Mutational Analysis of an Antibody Fv Against a Bacteroidales Protein

The target is an aminoglycoside phosphotransferase domain-containing protein from Bacteroidales, possibly a single domain of it.

Target sequence: MNYPSISDYIEALRDAEDSLSELKDLRLVYDDQGHPIMSSGNFAVVFKMQTPTGEYHALKCFLRDQEERSERYRMIAEELQYVQSTYLVKFRYLESELFVDVPNTGGEEYPVLLMDWVDGIPLDQYLKTIINKS

Starting Fv, with heavy (HC) and light (LC) chains each numbered sequentially: VH: QVQLKESGPGLVAPSQSLSITCTVSGFSLTSYAINWVRQPPEKGLEWLGMIAADDKTNYNSALKSRLSITKDNSKSQVFLKMNSLQTDDTARYYCAMYSLLEPKAYWGQGTLVTVSA VL: NIMMTQSPSSLAVSAGEKVTMSCKSSQSLNRNKNNIYYLAWYQQKPGQSPKLLIYWASNRASGVPDRFTGSGSGTDFTLTINSVQTEDLAVYYCHQYYSGSTFGGGTKLEIK

Predicted complex (target, then binder):
């Protein structure tokens, strides 16, 4: 499966009401220069998103396929049920949520991870901290 | 765990002002909106207004001239002020938030305010 | 302001029966072409805070049993309880969140 580039994801999310399935009312948040507020690494890009009612969320989109990603997030979600934490206790992994028209391959639906918008610490690092303490 | 708790005066005289504090935990007011809703005894729910993550407010148009919602993000507190109280303002006052992450709505248990001479 | 009208104001049924209740808005609750309707249903049991059952007219909130089904579009919405349980005794409110927020007057469900 060819995964989208960052620019492919931005283009899809500019048209979020047509591209998102369950999260159709989320919209990209832009900086003062008109660029999407985002953070990227080798495996994923995270966008700041806003609801119509003024909440902020992070939408994590994946830049490459990884084996058993869905199962790993399911296991993390189960373990979080038993953890006492003051912040970021939940996320939603959505398997076929974001339609992206990737050039020369046609369109496909890609998974996303919905989280709280949290500055300063990646979710993966935070989740590892919570899991290791339990 | 997400929690909201309302704290108010209980009894208020007519024509006076109401102040209620919503203290929250388990989420940040910099990312979540807070709604205020009241319920008179034996009656339905009435939305009062809200304050968004970016401090924008929206109020029930019928009550807007009497309402003010503010917050202190660092204290995790949201404040409802209502002026010129009358006996028909007697109600249980709730604060609430919505989490898209479950999804689920979270409500406080509410605080009863009685407006009586 | 968007007005919300619920009917009936009350009803009583036996456990296991199917219940439907209606909610009508004074204007359409769809903001865009994606067919999302900004309509929720809340359940309030005696002495409790309201509990979200349905959002976007037809989506169940977390932990809501699948006997609760929301449907409808435009201005006409329905909550259905497919096999009523004794613990379903409550007042049910529809709620628009398209522009500001408005609750309906409620439908009281009693179990015989």
């Amino acid at each position: 499966m060819n995964y989208p580039s960052i620019s492919d994801y931005i283009e899809a999310l500019r048209d979020a009401e047509d591209s998102l399935s369950e999260l159709k009312d989320l919209r990209l948040v832009y900086d003062d220069q008109g660029h999407p507020i985002m953070s990227s690494g080798n495996f994923a890009v995270v966008f700041k998103m806003q609801t119509p009612t003024g909440e902020y969320h992070a939408l994590k989109c994946f830049l490459r396929d990884q084996e058993e990603r869905s199962e790993r997030y399911r296991m993390i979600a189960e373990e979080l049920q038993y953890v006492q934490s003051t912040y970021l206790v939940k996320f939603r992994y959505l398997e076929s949520e974001l339609f992206v028209d990737v050039p020369n391959t046609g369109g496909e639906e890609y998974p996303v991870l919905l989280m709280d918008w949290v500055d300063g610490i990646p979710l993966d690092q935070y989740l590892k901290t919570i899991i290791n303490k339990s | 765990q997400v929690q909201l708790k309302e704290s108010g005066p209980g009894l208020v005289a007519p024509s006076q002002s109401l102040s209620i504090t919503c203290t929250v935990s388990g989420f940040s007011l910099t990312s979540y909106a807070i709604n205020w809703v009241r319920q008179p005894p034996e009656k339905g729910l009435e939305w009062l207004g809200m304050i968004a993550a970016d401090d924008k407010t929206n109020y029930n148009s019928a009550l807007k001239s009497r309402l003010s919602i503010t917050k202190d993000n660092s204290k995790s507190q949201v404040f409802l002020k209502m002026n010129s109280l009358q006996t028909d303002d007697t109600a249980r006052y709730y604060c609430a938030m919505y989490s898209l992450l479950e999804p689920k709505a979270y409500w406080g248990q509410g605080t009863l305010v009685t407006v009586s001479a | 302001n968007i007005m919300m009208t619920q009917s009936p104001s009350s009803l009583a049924v036996s456990a296991g029966e199917k219940v439907t209740m209606s909610c009508k808005s004074s204007q359409s609750l769809n903001r865009n072409k994606n067919n999302i309707y900004y309509l929720a249903w809340y359940q309030q049991k005696p002495g409790q805070s309201p509990k979200l059952l349905i959002y976007w007219a037809s989506n169940r909130a977390s932990g809501v049993p699948d006997r609760f089904t929301g449907s409808g579009s435009g201005t006409d919405f329905t909550l259905t309880i497919n096999s009523v349980q004794t613990e379903d005794l409550a007042v049910y409110y529809c709620h628009q969140y398209y522009s500001g927020s408005t609750f309906g007057g409620g439908t009281k469900l009693e179990i015989k």

All structures and binding effects described here are inferred by computation rather than observed.

The first trial makes HC L101V in CDR-H3, where the leucine rests against target His57, Lys90, Leu114 and Met115. The result is a large predicted gain, and the variant becomes the current lead. Valine gives up target His57 but reaches Phe91 and forms a backbone hydrogen bond to Arg92, while LC Tyr38 gains a hydrogen bond to target Asp25. The shorter side chain may let the loop settle closer.

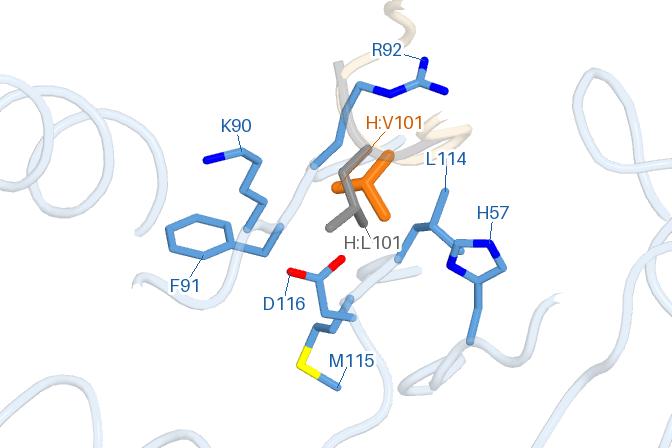
HC L101V near target Lys90, Phe91 and Leu114, with the old side chain gray, the new one orange and target residues blue. Dashes in these pictures mark polar contacts in a single prediction; the discussion ignores those that don't recur across predictions.

The second trial combines HC S31T, A52S, L100W and V101L. Ser31 hydrogen-bonds to target Tyr56 and Trp117, Ala52 grazes Thr53 and Gly54, Leu100 lies against Leu23, Leu26, His57 and Leu114, and Val101 holds the contacts just described. Predicted affinity decreases sharply, and no reliable complex emerges. Crowding by tryptophan is plausible, but no mutation is tested alone.

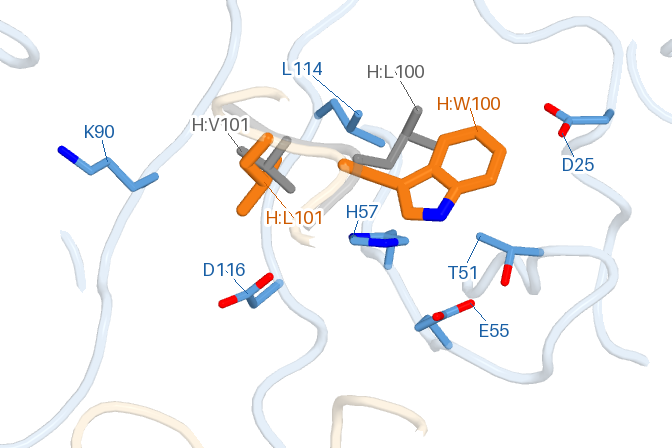
HC L100W and V101L near target Asp25, His57, Lys90 and Leu114.

The third trial makes HC L100R, V101L and A105V with LC Y98A. Leu100 and Val101 occupy their largely nonpolar patches, whereas Ala105 and Tyr98 have no persistent target contact. This variant is predicted to bind more tightly, and all four mutations are carried forward. Arg100 forms a salt bridge with target Asp25 and a hydrogen bond to the Glu22 backbone, and the restored Leu101 regains His57. HC Val2 and Gly26 also engage target Leu88, although LC Tyr55 and Trp56 release Glu22. Charge pairing at this acidic loop may help, but the credit belongs to the set.

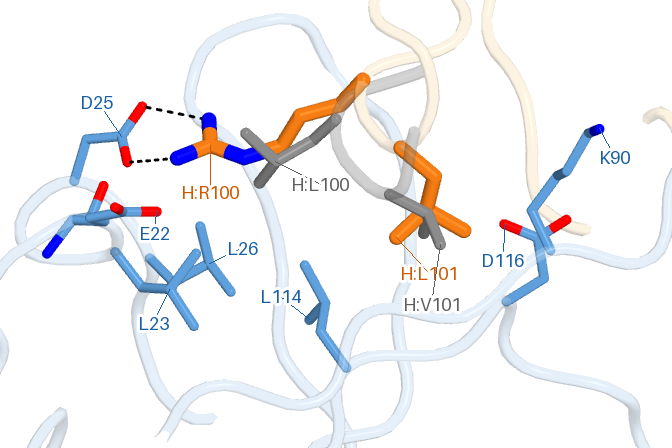
HC V101L and L100R near target Glu22, Asp25, Lys90 and Leu114.

The fourth trial, LC R31V, replaces a CDR-L1 arginine that leans on target Pro52. Predicted affinity is essentially unchanged, so the current lead stays. Valine makes no lasting contact, which suggests that the arginine contributes little.

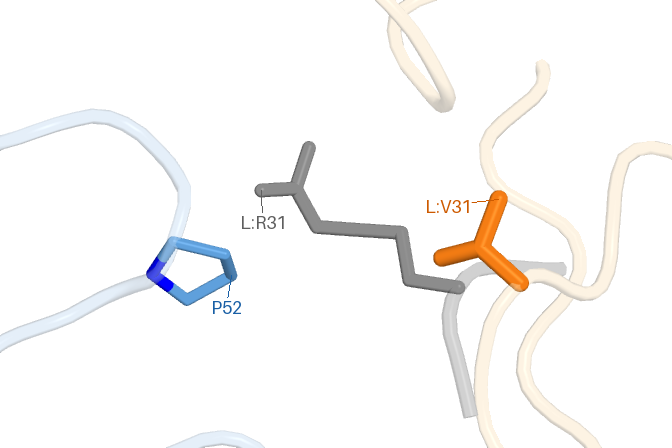
LC R31V beside target Pro52.

In the same loop, the fifth trial makes LC I36W, where isoleucine sits against target Lys24 and Asp25. The calculation strongly disfavors it. Tryptophan contacts target Ser21 and Lys24 instead, and despite some new contacts elsewhere, HC Ala52 and Ala53 lose target Gly54 and HC Leu101 loses His57. The large ring probably displaces the Fv enough to disturb distant contacts.

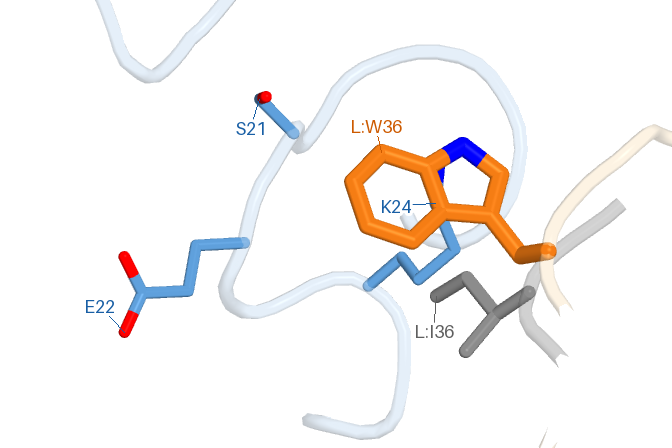
LC I36W near target Ser21, Glu22 and Lys24, with the old binder overlaid on the new pose.

The sixth trial joins HC G26R, F27M, Y98T and E102Q. Gly26 makes backbone hydrogen bonds with target Thr86 and Leu88, Phe27 brushes Tyr87, Tyr98 lightly touches Thr53 and Glu55, and Glu102 lies against Lys90. A large predicted loss follows, with no dependable pose. Replacing glycine could strain the backbone, and glutamine removes a negative charge beside a lysine, but these effects cannot be separated.

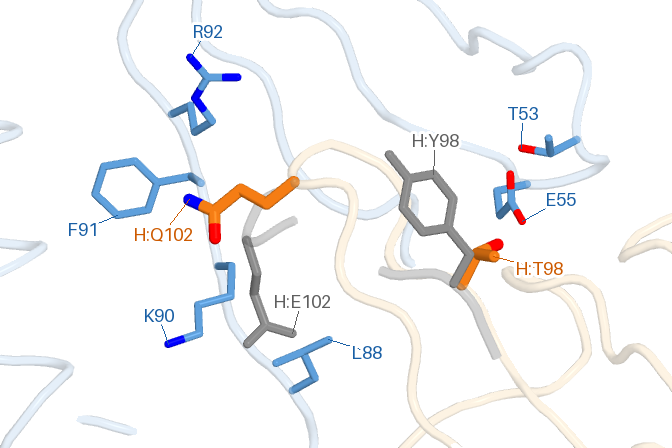
HC E102Q and Y98T near target Thr53, Glu55 and Lys90, with the variant overlaid on the earlier pose.

The seventh trial makes HC G26L, S31G, Y98L and R100L. Gly26, Ser31 and Arg100 supply the polar links described above, while Tyr98 only skims the target. The variant is far inferior by the score and cannot be placed with confidence. Leucine at position 100 was compatible with earlier complexes, so it is unlikely to be the whole explanation. The sixth trial also replaces Gly26 and Tyr98, which casts suspicion on those positions without proving either responsible.

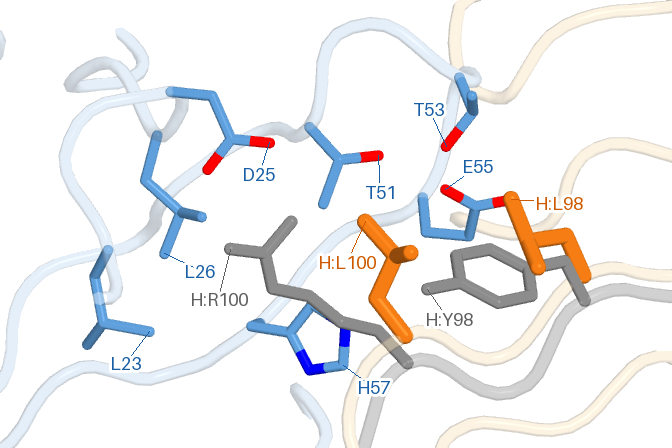
HC R100L and Y98L near target Asp25, Thr53 and Glu55, with the variant overlaid on the earlier pose.

The eighth trial, LC N32M, alters a CDR-L1 asparagine in marginal contact with target Glu17 and Arg27. The calculation shows no clear preference, and the mutation is not kept. Methionine finds no stable partner, and the links from HC Gly26 to target Thr86 and from LC Arg31 to Pro52 lapse, apparently at little cost.

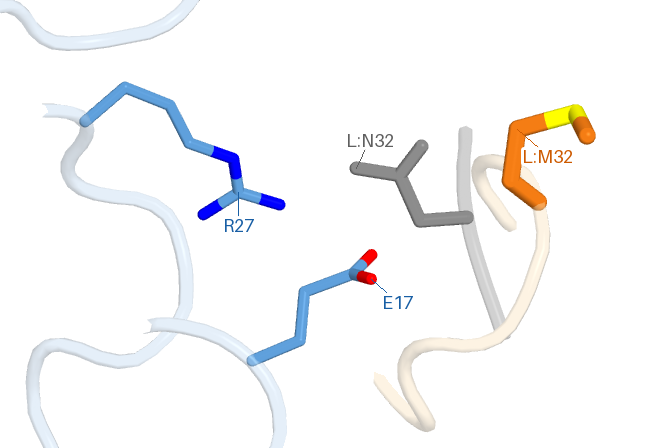
LC N32M near target Glu17 and Arg27.

The ninth trial makes HC S99A in CDR-H3, where serine just reaches target Leu88. Predicted affinity increases, and this variant becomes the current lead. Alanine touches the leucine just as lightly and a few contacts elsewhere disappear, so the contacts do not explain the gain. Removing a hydroxyl near a nonpolar residue may be beneficial.

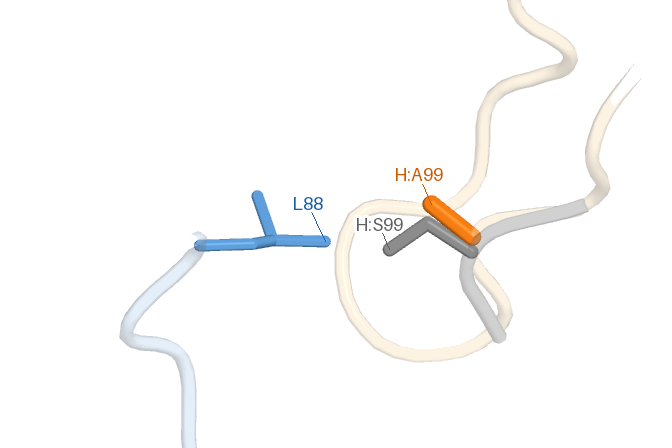
HC S99A beside target Leu88.

The tenth trial is HC Y32R in CDR-H1. The tyrosine lies across target Glu55, His57 and Leu88 and hydrogen-bonds to Asp116. The variant is predicted to bind much more weakly. Arginine forms a salt bridge with target Asp116 but loses the ring's packing, and HC Leu101 loses target Phe91. A charge pair seems a poor substitute for aromatic surface here.

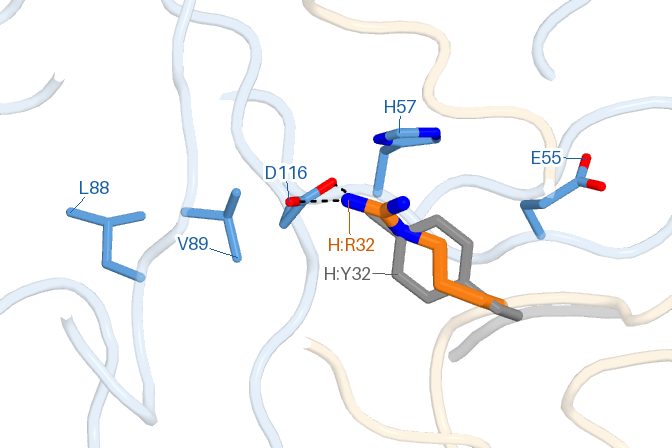
HC Y32R among target Glu55, His57, Leu88 and Asp116.

The eleventh trial, HC A99F, replaces the alanine at the edge of target Leu88. It is heavily disfavored by the calculation, which yields no credible pose. Since serine and alanine both fit, the position probably lacks room for a ring.

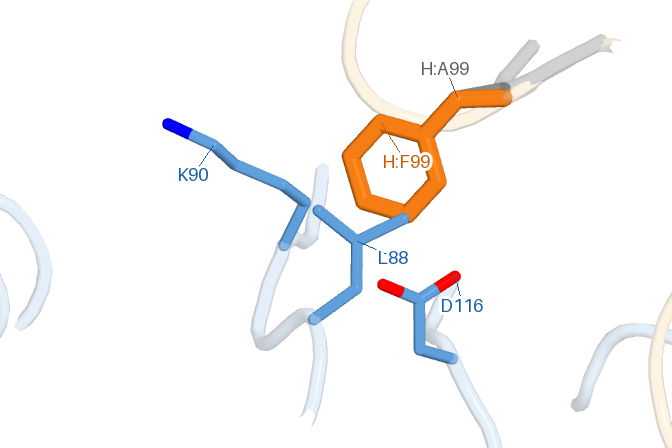
HC A99F near target Leu88, Lys90 and Asp116, with the variant overlaid on the earlier pose.

The twelfth trial makes HC L101W, where leucine nestles among target His57, Lys90, Phe91, Arg92, Leu114, Met115 and Asp116. Predicted affinity decreases steeply, and the binding mode becomes uncertain. A site that accepts valine and leucine is likely too confined for tryptophan.

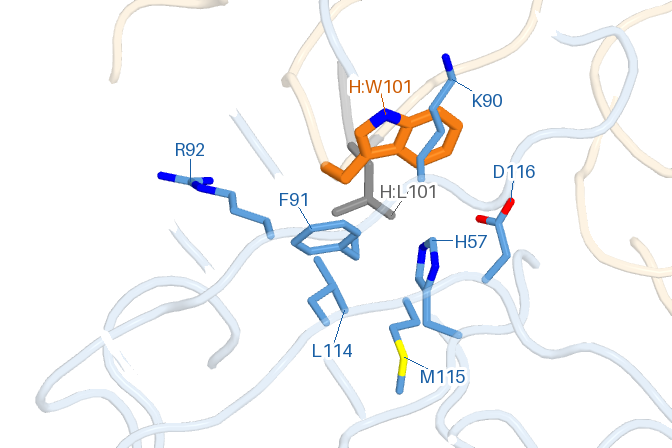
HC L101W among target His57, Lys90, Phe91 and Leu114.

The thirteenth trial, LC Y97T, changes a CDR-L3 tyrosine resting on target Thr53. The outcome is a predicted loss. Threonine no longer holds the target, and amid other rearrangements HC Asp54 loses its hydrogen bond to target Gln50 and LC Tyr38 leaves Pro52. The tyrosine's reach may help steady this turn of the target.

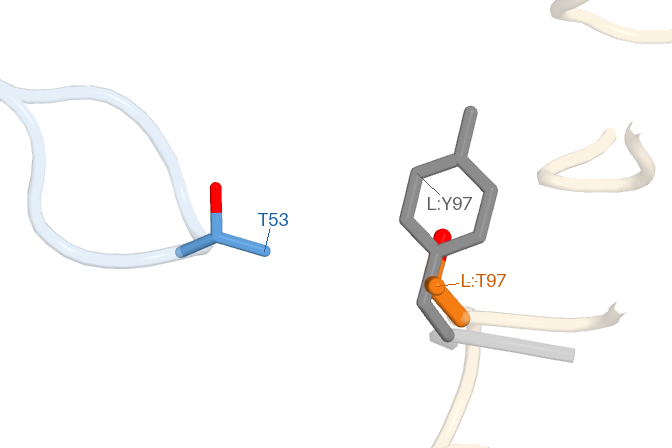
LC Y97T beside target Thr53.

The fourteenth trial makes LC N34T in CDR-L1. The asparagine touches target Glu17 and Lys24, and its backbone hydrogen-bonds to Glu17. The variant is predicted to bind far more weakly. The pose shifts, threonine keeps no regular contact, and LC Asn32 also leaves target Glu17. Branching close to the backbone may disfavor the loop shape that makes these contacts.

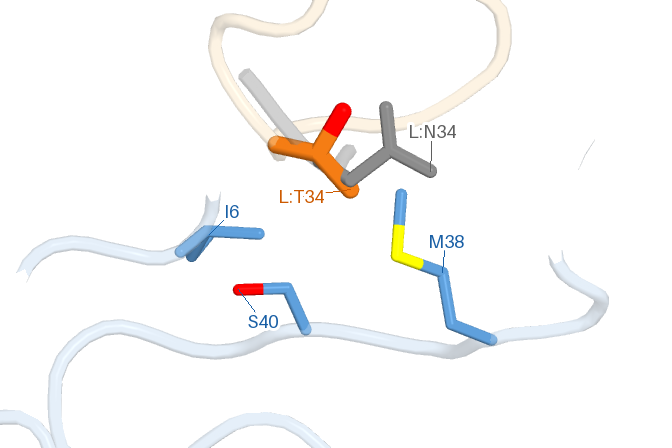
LC N34T with target Ile6, Met38 and Ser40, with the old binder overlaid on the new pose.

The best design overall is that of the ninth trial, carrying HC S99A, L100R and A105V and LC Y98A. Its interface is modelled with confidence, and it is predicted to bind far more tightly than the starting Fv.

Final sequence: VH: QVQLKESGPGLVAPSQSLSITCTVSGFSLTSYAINWVRQPPEKGLEWLGMIAADDKTNYNSALKSRLSITKDNSKSQVFLKMNSLQTDDTARYYCAMYARLEPKVYWGQGTLVTVSA VL: NIMMTQSPSSLAVSAGEKVTMSCKSSQSLNRNKNNIYYLAWYQQKPGQSPKLLIYWASNRASGVPDRFTGSGSGTDFTLTINSVQTEDLAVYYCHQYASGSTFGGGTKLEIK

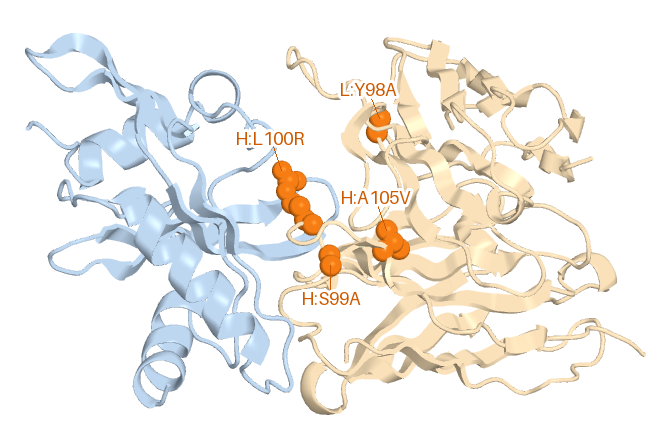
The final complex, with the target pale blue, the binder pale orange and side chains that differ from the start as orange spheres.

Against this target, the predictions favor a modest aliphatic side chain, valine or leucine, at HC 101 for the patch around target Phe91 and Leu114. They favor alanine at HC 99 and tyrosine at HC 32, which combines packing with a hydrogen bond to target Asp116. Arginine at HC 100 complements target Asp25, though its support comes only from combined mutations. Backbone hydrogen bonds from HC Gly26, Ser31 and Ala53 to target Leu88, Tyr56 and Gly54, respectively, also appear worth preserving.

On the light chain, the predictions favor keeping Asn34 at target Glu17, Ile36 at Lys24 and Asp25, and Tyr97 at Thr53, whereas LC 31 and 32 tolerate the substitutions tried. They disfavor large aromatic residues at HC 99, HC 101 and LC 36, threonine at LC 34 or 97, and trading the ring of HC Tyr32 for a salt bridge.